# A minibinder on the strands and loops of a PemK-like protein

The surface that this binder covers belongs to a PemK-like protein from Natronococcus. Strands supply a small nonpolar patch edged by serine and threonine hydroxyls. One neighboring loop presents leucine, proline and arginine in succession, and another carries several basic side chains. The binder, a 79-residue miniprotein, lays its second helix and the following loop across this surface.

Target sequence: MNEPFPRGAVVVSGDLVGSRSKRPFVLISTEAHPFYGEEYTAIPLTTTSRSAAFELTETRFREGGLPRRSYALPWNIATLKHEGVSTHAGTLTQEATETLVEQAIGYLREDPP

Starting binder: ESFIERLRRLAPKSGLEELLEKYKSYIEVYAVQLGFDPDGDGDLKEVAEAIVKAAEEEDDDESKEVARFMREILRLLDQ

A model of the two together, with the target as the first chain:
């Protein structure tokens, strides 16, 4: 696979830090990423409903989907290598991706005084 | 050898190649979400049994087809 995955892609991958186990992630980085196409900023998914998790309902996918109800963890940010992606399971709508990103930003950006 | 590649060796024995290729991404995601390494050498029967159980809990058509596929794989493994 030589082309970059689209923003909002839901992929199966190990993380950058040499994890031997794989899990689903949502890709959130843009073409502004300094290693675009080689690396991605991503948010992991879980099948366990947790407070503040972002639920991936069927309507939040524009393409494909996940067999089990899944939740993105907006406070948990990872880096993935393109080479480590084994599966492109689906792609979120633009609206769902932006909502997830805004939640992630809320955990990183301090409120203005 | 990946989990999907191991399934691909068995699928011709029951004429399941087309079904496997149609649902391979869905099957791989099931395995991963159940905690199995798709590139590992884990017990194929254990993974298939777990996928059948999980897929039977869902109502979507894809999960029903995955359950049927994995039940055939289990039948082949018991021979």
């Amino acid at each position: 696979m030589n082309e970059p995955f689209p923003r909002g892609a839901v992929v199966v991958s190990g993380d950058l830090v040499g994890s031997r186990s794989k899990r689903p992630f949502v890709l959130i980085s843009t073409e502004a990423h300094p290693f675009y196409g080689e690396e991605y900023t991503a948010i992991p998914l879980t099948t366990t409903s947790r407070s503040a998790a972002f639920e991936l309902t069927e309507t939040r996918f524009r393409e494909g989907g996940l067999p089990r109800r899944s939740y993105a963890l907006p406070w948990n940010i990872a880096t993935l290598k393109h080479e480590g992606v084994s599966t492109h399971a689906g792609t979120l709508t633009q609206e769902a991706t932006e909502t997830l990103v805004e939640q992630a930003i809320g955990y990183l950006r301090e409120d203005p005084p | 050898e990946s989990f999907i590649e191991r399934l691909r060796r068995l699928a011709p024995k029951s004429g399941l190649e087309e079904l496997l290729e149609k649902y391979k991404s869905y099957i791989e995601v099931y395995a991963v979400q159940l905690g199995f390494d798709p590139d590992g050498d884990g017990d194929l029967k254990e993974v298939a049994e777990a996928i059948v159980k999980a897929a039977e809990e869902e109502d979507d058509d894809e999960s029903k087809e995955v359950a049927r596929f994995m039940r055939e794989i289990l039948r082949l493994l018991d021979q």

All structures and outcomes here are computed, and none has been measured. Edits always refer to the binder. Each design is compared with the template, the best design up to that point, which at first is the starting binder.

## The second helix and its adjoining loops

The first design is E28L+P38E+E58V. Glu28 hydrogen-bonds to the target's Ser86 and Thr87, Pro38 rests against its Lys22, and Glu58 grazes its Pro67 and Arg68. Predicted affinity decreases, and the template stays. No reliable bound arrangement emerges, so the new contacts are unknown. Leucine cannot hydrogen-bond to the two hydroxyls, which may account for part of the loss.

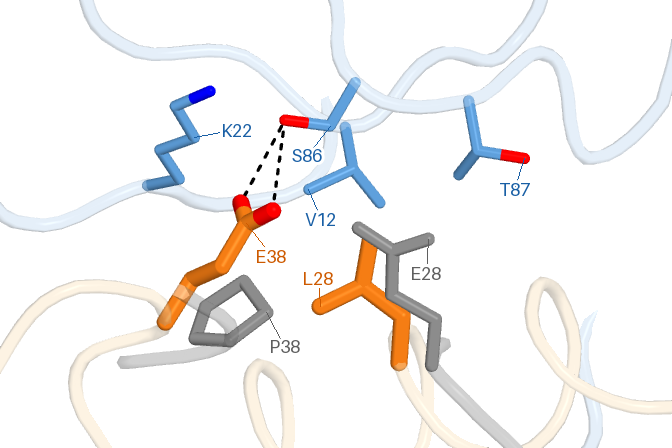
E28L and P38E near target Val12, Lys22, Ser86 and Thr87, with old side chains in gray, new ones in orange and target residues in blue. Each close-up shows one of several predicted models, with close polar atoms joined by dashes; a bond that most other predictions lack is treated as absent in the text.

E28N+D39Y changes the same glutamate along with Asp39, which forms a salt bridge with the target's Lys22. The pair is predicted to weaken binding and is dropped. The binder's placement is again uncertain. Asparagine may be too short to reach the hydroxyls, and tyrosine has no charge to offer the lysine.

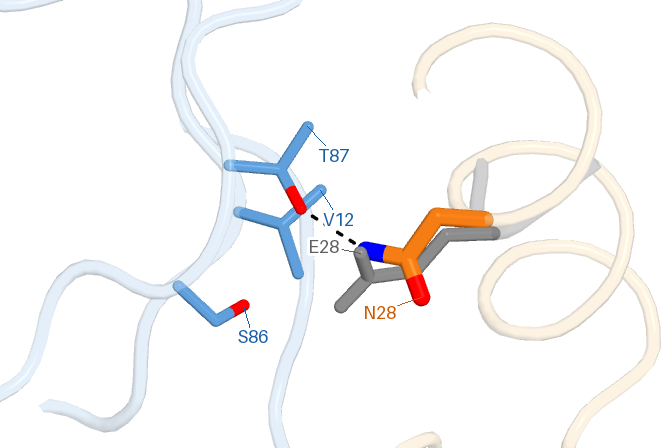
E28N beside target Val12, Ser86 and Thr87.

In Y26V+V32Y+E58W, Tyr26 gives up its place against the target's Leu66 and Pro67, and Val32 its place against Val12, Arg23 and Pro24. The peripheral Glu58 changes too. This design is set aside because predicted affinity decreases. With no dependable complex to inspect, one can only suspect that tyrosine crowds the strands or that valine covers the proline poorly.

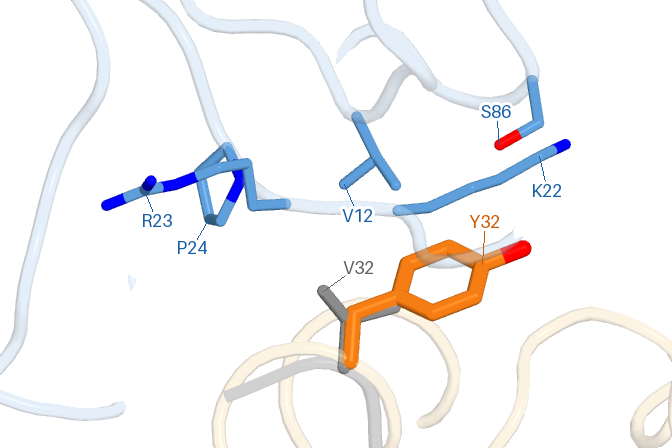
V32Y, with the variant laid onto the earlier design's pose, near target Val12, Lys22, Arg23, Pro24 and Ser86.

V29M alters a single valine that leans on the target's Pro67. Predicted affinity is essentially unchanged, and the template keeps valine. Methionine reaches the target's Val12, Leu66, Pro67, Thr87 and Ala89, while the binder's Gln33 also meets Pro67. There appears to be room for a long, flexible side chain, but wider contact brings no evident gain.

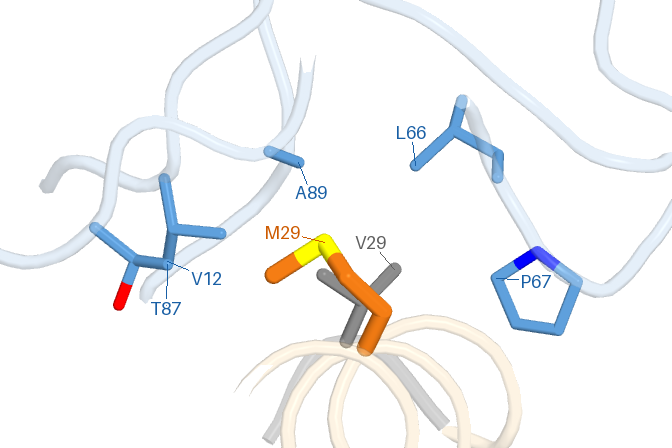
V29M among target Val12, Leu66, Pro67, Thr87 and Ala89.

E28R+Y30K+Q33M replaces Glu28, the partner of the target's hydroxyls, and two more helix residues. Tyr30 lies on the target's Pro67 and Arg68. Gln33 touches its Thr47 and Arg68 and hydrogen-bonds to Ser70 and the Arg68 backbone. The combination is predicted to diminish binding and goes no further. It yields no trustworthy pose. Methionine lacks the amide behind those hydrogen bonds, and lysine could be repelled by Arg68.

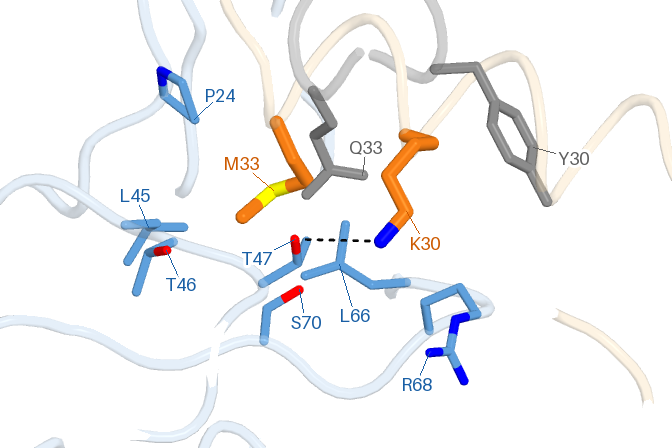
Q33M and Y30K near target Pro24, Leu45, Thr46, Thr47, Leu66, Arg68 and Ser70.

Y26F+E28D+D39N makes conservative changes to the ring on the target's Leu66 and Pro67, the glutamate at its Ser86 and Thr87, and the aspartate at its Lys22. Predicted affinity decreases, leaving the template in place. The binding mode is unresolved, but shortening one acid and neutralizing another could disturb both polar attachments at once.

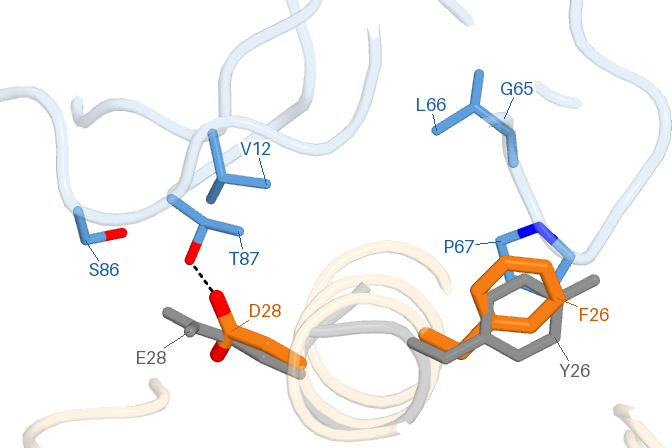
Y26F and E28D near target Val12, Gly65, Leu66, Pro67, Ser86 and Thr87.

Y26H+L34E+D39E revisits that ring and that aspartate, and adds Leu34, which only brushes the target's Arg68. These edits are predicted to weaken binding and are not kept. No convincing complex forms in the model. Histidine may be too polar for the leucine and proline, or the longer acid may misalign the salt bridge.

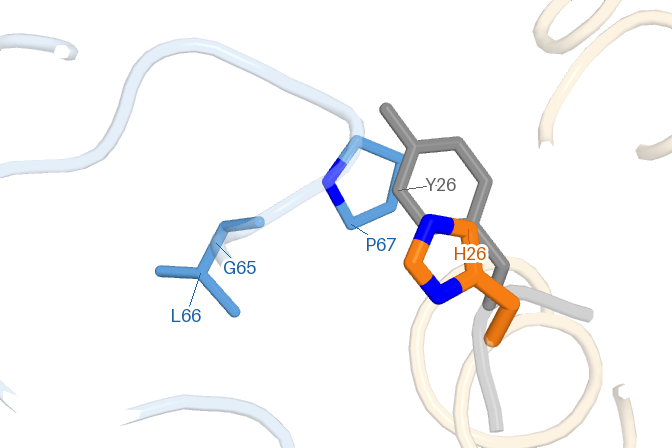
Y26H beside target Gly65, Leu66 and Pro67.

## Around the target's Pro67 and the nearby strands

Y26F+V29T+Y30D changes a cluster of side chains that all touch the target's Pro67, with Tyr26 also on Leu66 and Tyr30 on Arg68. Predicted affinity increases, and this design becomes the template. All the new residues still meet the proline, and Thr29 also reaches the target's Val12. The binder's Val32 now touches target Lys22, and its Gln33 touches Pro24. The helix may sit more snugly, and Asp30 may suit the positive charge nearby, although no salt bridge appears. No single edit can take the credit.

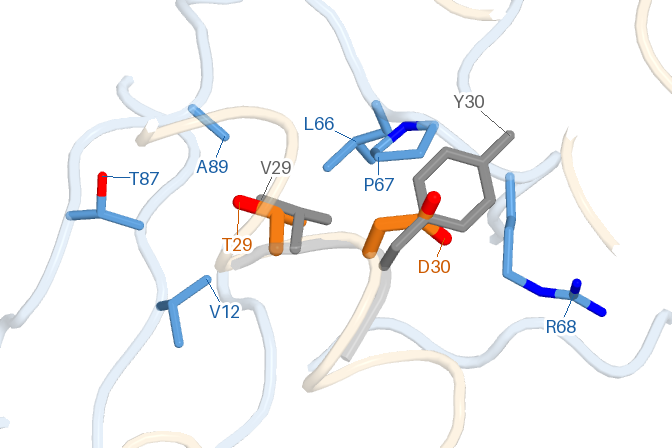
V29T and Y30D near target Val12, Leu66, Pro67, Arg68, Thr87 and Ala89.

Next comes S25E+F26I+V32Y. Ser25 hydrogen-bonds to the target's Thr87 and His88 backbone, Phe26 covers its Pro67, and Val32 meets its Val12, Lys22 and Arg23. Predicted affinity decreases sharply, so the edits are discarded. The model cannot place the binder with confidence. Tyrosine at 32 again accompanies a loss, consistent with limited space, though giving up the serine or the ring could matter as much.

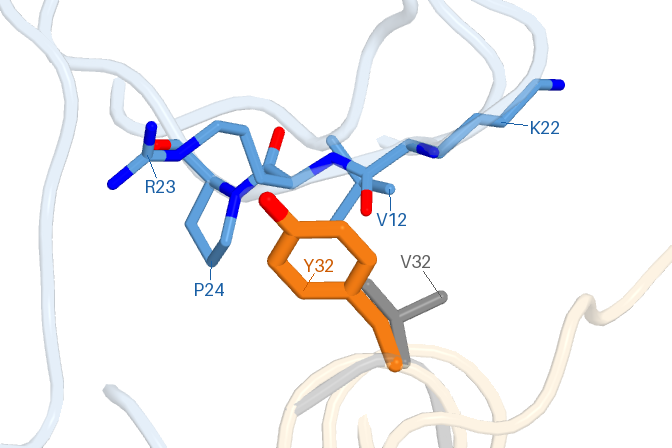
V32Y, with the variant laid onto the earlier design's pose, near target Val12, Lys22, Arg23 and Pro24.

T29W+Q33E+L34Q acts on the middle of the contact surface. Thr29 touches the target's Val12 and Pro67, and Leu34 its Arg68. Gln33 lies against target Pro24, Thr47 and Arg68 and hydrogen-bonds to Ser70. The design is predicted to diminish binding greatly and is not adopted. Its pose is unreliable. Rigid tryptophan may not fit where flexible methionine does, and glutamate lacks glutamine's hydrogen-bond donor.

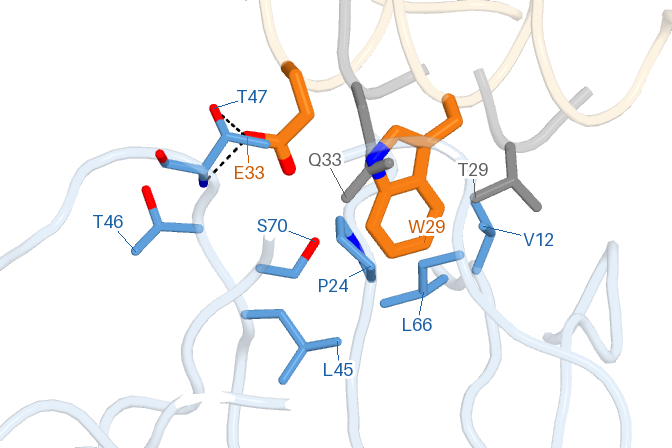
T29W and Q33E near target Val12, Pro24, Leu45, Thr46, Thr47, Leu66 and Ser70.

F26Y+E28D returns a hydroxyl to the ring on the target's Pro67 and shortens Glu28, which bonds to target Ser86 and touches Thr87. A large decrease in predicted affinity follows, and the template stands. No clear pose is available. Tyrosine at 26 is compatible with the starting complex, so the aspartate's shorter reach is a plausible cause, but the edits are not separated.

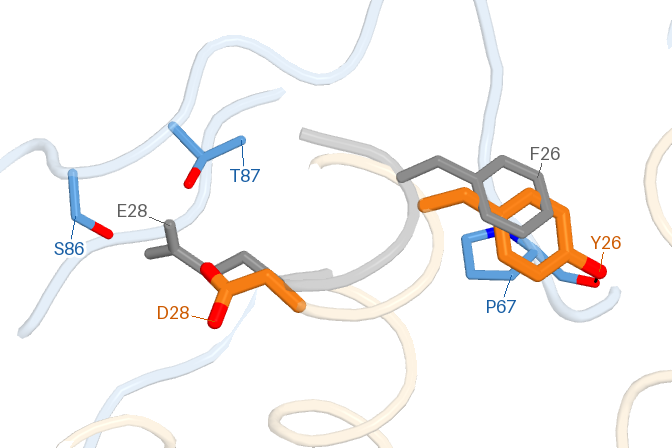
E28D and F26Y near target Pro67, Ser86 and Thr87.

S25L+E28T replaces both residues that hydrogen-bond along the target's strand from Ser86 to His88. Binding is predicted to weaken severely, and neither edit is retained. Where the binder would sit is unclear. Leucine has no polar group and threonine is much shorter than glutamate, so the helix probably loses its hold on this strand.

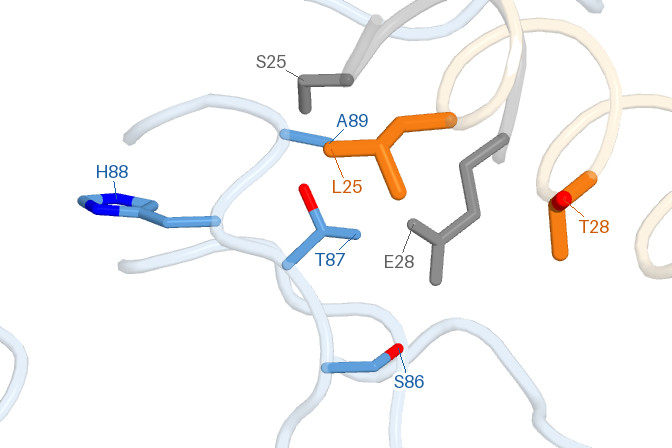
S25L and E28T along target Ser86, Thr87, His88 and Ala89.

## The fourth helix and the target's loops

S63H changes a serine in the fourth helix that has no lasting contact with the target. It is predicted to boost binding greatly and enters the template. His63 lies against the target's Pro67 and hydrogen-bonds to its backbone. The binder's Gln33 regains its bond to the target's Arg68 backbone, while Val32 leaves target Lys22. Histidine apparently spans a gap that serine cannot, steadying the loop from a second helix. Here the gain belongs to one edit.

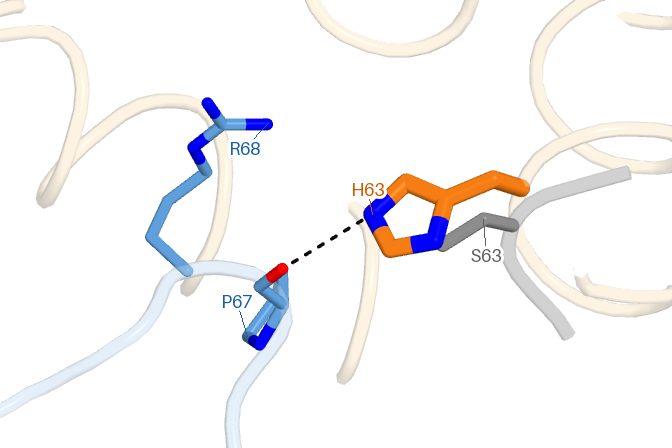
S63H beside target Pro67 and Arg68.

F26L+Q33L+P38N removes the ring on the target's Pro67, the glutamine bonded to its Ser70 and Arg68 backbone, and the proline against its Lys22. Predicted affinity decreases steeply, and the template is unchanged. The model offers no credible complex. As with methionine, leucine at 33 cannot replace the amide's hydrogen bonds, and losing proline may also loosen the binder's loop.

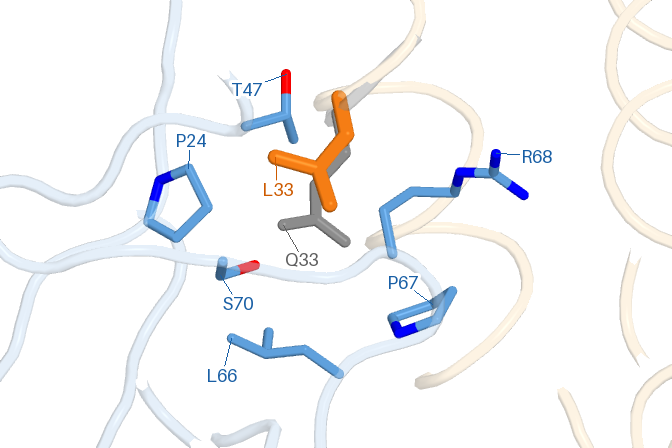
Q33L, with the variant laid onto the earlier design's pose, near target Pro24, Thr47, Leu66, Pro67, Arg68 and Ser70.

D30R reverses the charge of an aspartate that touches the target's Pro67. This edit alone is predicted to weaken binding greatly, so it is left out. Arg30 meets target Pro67 and Arg68, bringing two positive charges close together. The binder's Gln33 loses its packing against target Pro24 and Arg68, and its Glu28 no longer rests on Thr87. Repulsion probably unsettles the helix, which also fits the earlier loss with lysine here.

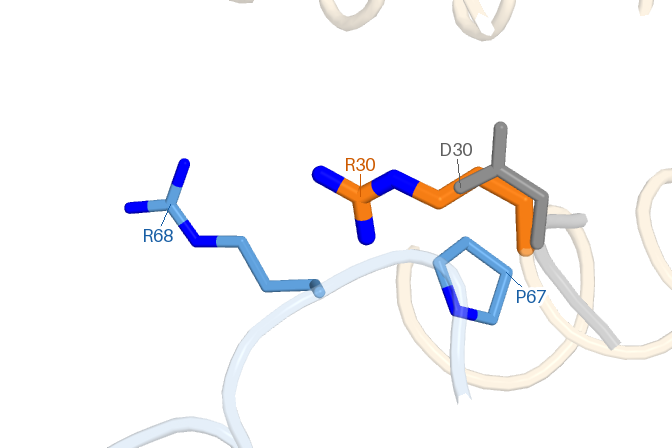
D30R beside target Pro67 and Arg68.

D37H+H63Y changes Asp37, which skims the target's Ser21, and the histidine bonded to its Pro67 backbone. Predicted affinity decreases by a wide margin, and the template holds. His37 gains a hydrogen bond to the target's Arg20 backbone. Tyr63 still touches Pro67 but makes no hydrogen bond, and the binder's Gln33 loses its bond to the Arg68 backbone. A ring alone seems insufficient at 63, although removing an acid near the basic loop may contribute.

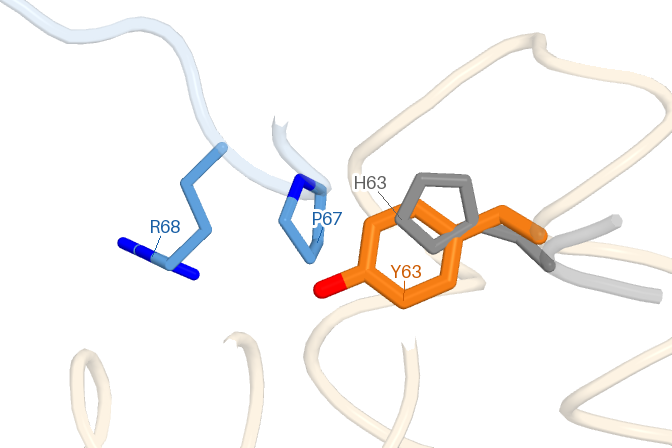
H63Y beside target Pro67 and Arg68.

D30Y+V32A restores the original tyrosine in place of the aspartate on the target's Pro67, and trims the valine against its Val12 and Arg23. The pair is predicted to strengthen binding and becomes the template. Tyr30 covers target Pro67 and Arg68, and Ala32 touches Lys22. The binder's Ser25 bonds to the target's His88 backbone, its Glu28 switches from Ser86 to Thr87, and its Thr29 reaches Ala89, while Gln33 leaves Thr47. Alanine may let the helix settle toward the strands while tyrosine covers the arginine without repelling it, but their contributions cannot be separated.

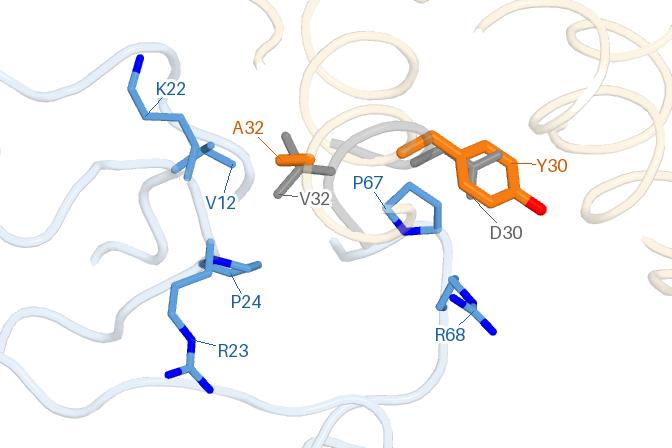
V32A and D30Y near target Val12, Lys22, Arg23, Pro24, Pro67 and Arg68.

## The assembled interface

This last template is the best design overall, with a confidently modelled interface and far higher predicted affinity than the starting binder. Its net change is Y26F+V29T+V32A+S63H.

Final binder: ESFIERLRRLAPKSGLEELLEKYKSFIETYAAQLGFDPDGDGDLKEVAEAIVKAAEEEDDDEHKEVARFMREILRLLDQ

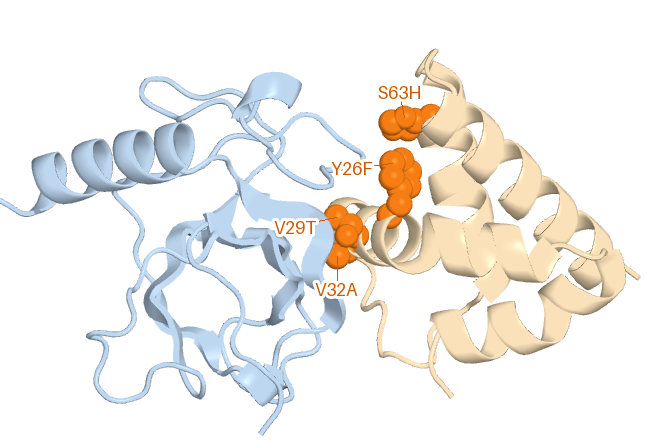
The final complex, with the target in pale blue, the binder in pale orange and side chains that differ from the start as orange spheres.

The predictions favor a binder that surrounds the target's Pro67 and hydrogen-bonds to the backbone of that loop. Histidine at binder position 63 has the clearest support, since it does both. Phenylalanine at 26 and tyrosine at 30 supply aromatic cover, although aspartate is also tolerated at 30. Position 29 accepts valine, threonine or methionine, and a small residue appears to suit 32.

Polar side chains hold the rest of the modelled interface. The binder's Gln33 bonds to the target's Ser70 and Arg68 backbone, and its Ser25 and Glu28 engage the strand at Thr87 and His88. In the binder's loop, Asp37 and Asp39 pair with target Lys22, and Asp41 with Arg20.

Above all, the predictions disfavor positive charge at binder position 30. They also argue against bulky rings at 29 and 32, and against replacing Ser25, Glu28, Gln33 or the loop's acids, though that evidence comes entirely from combined edits.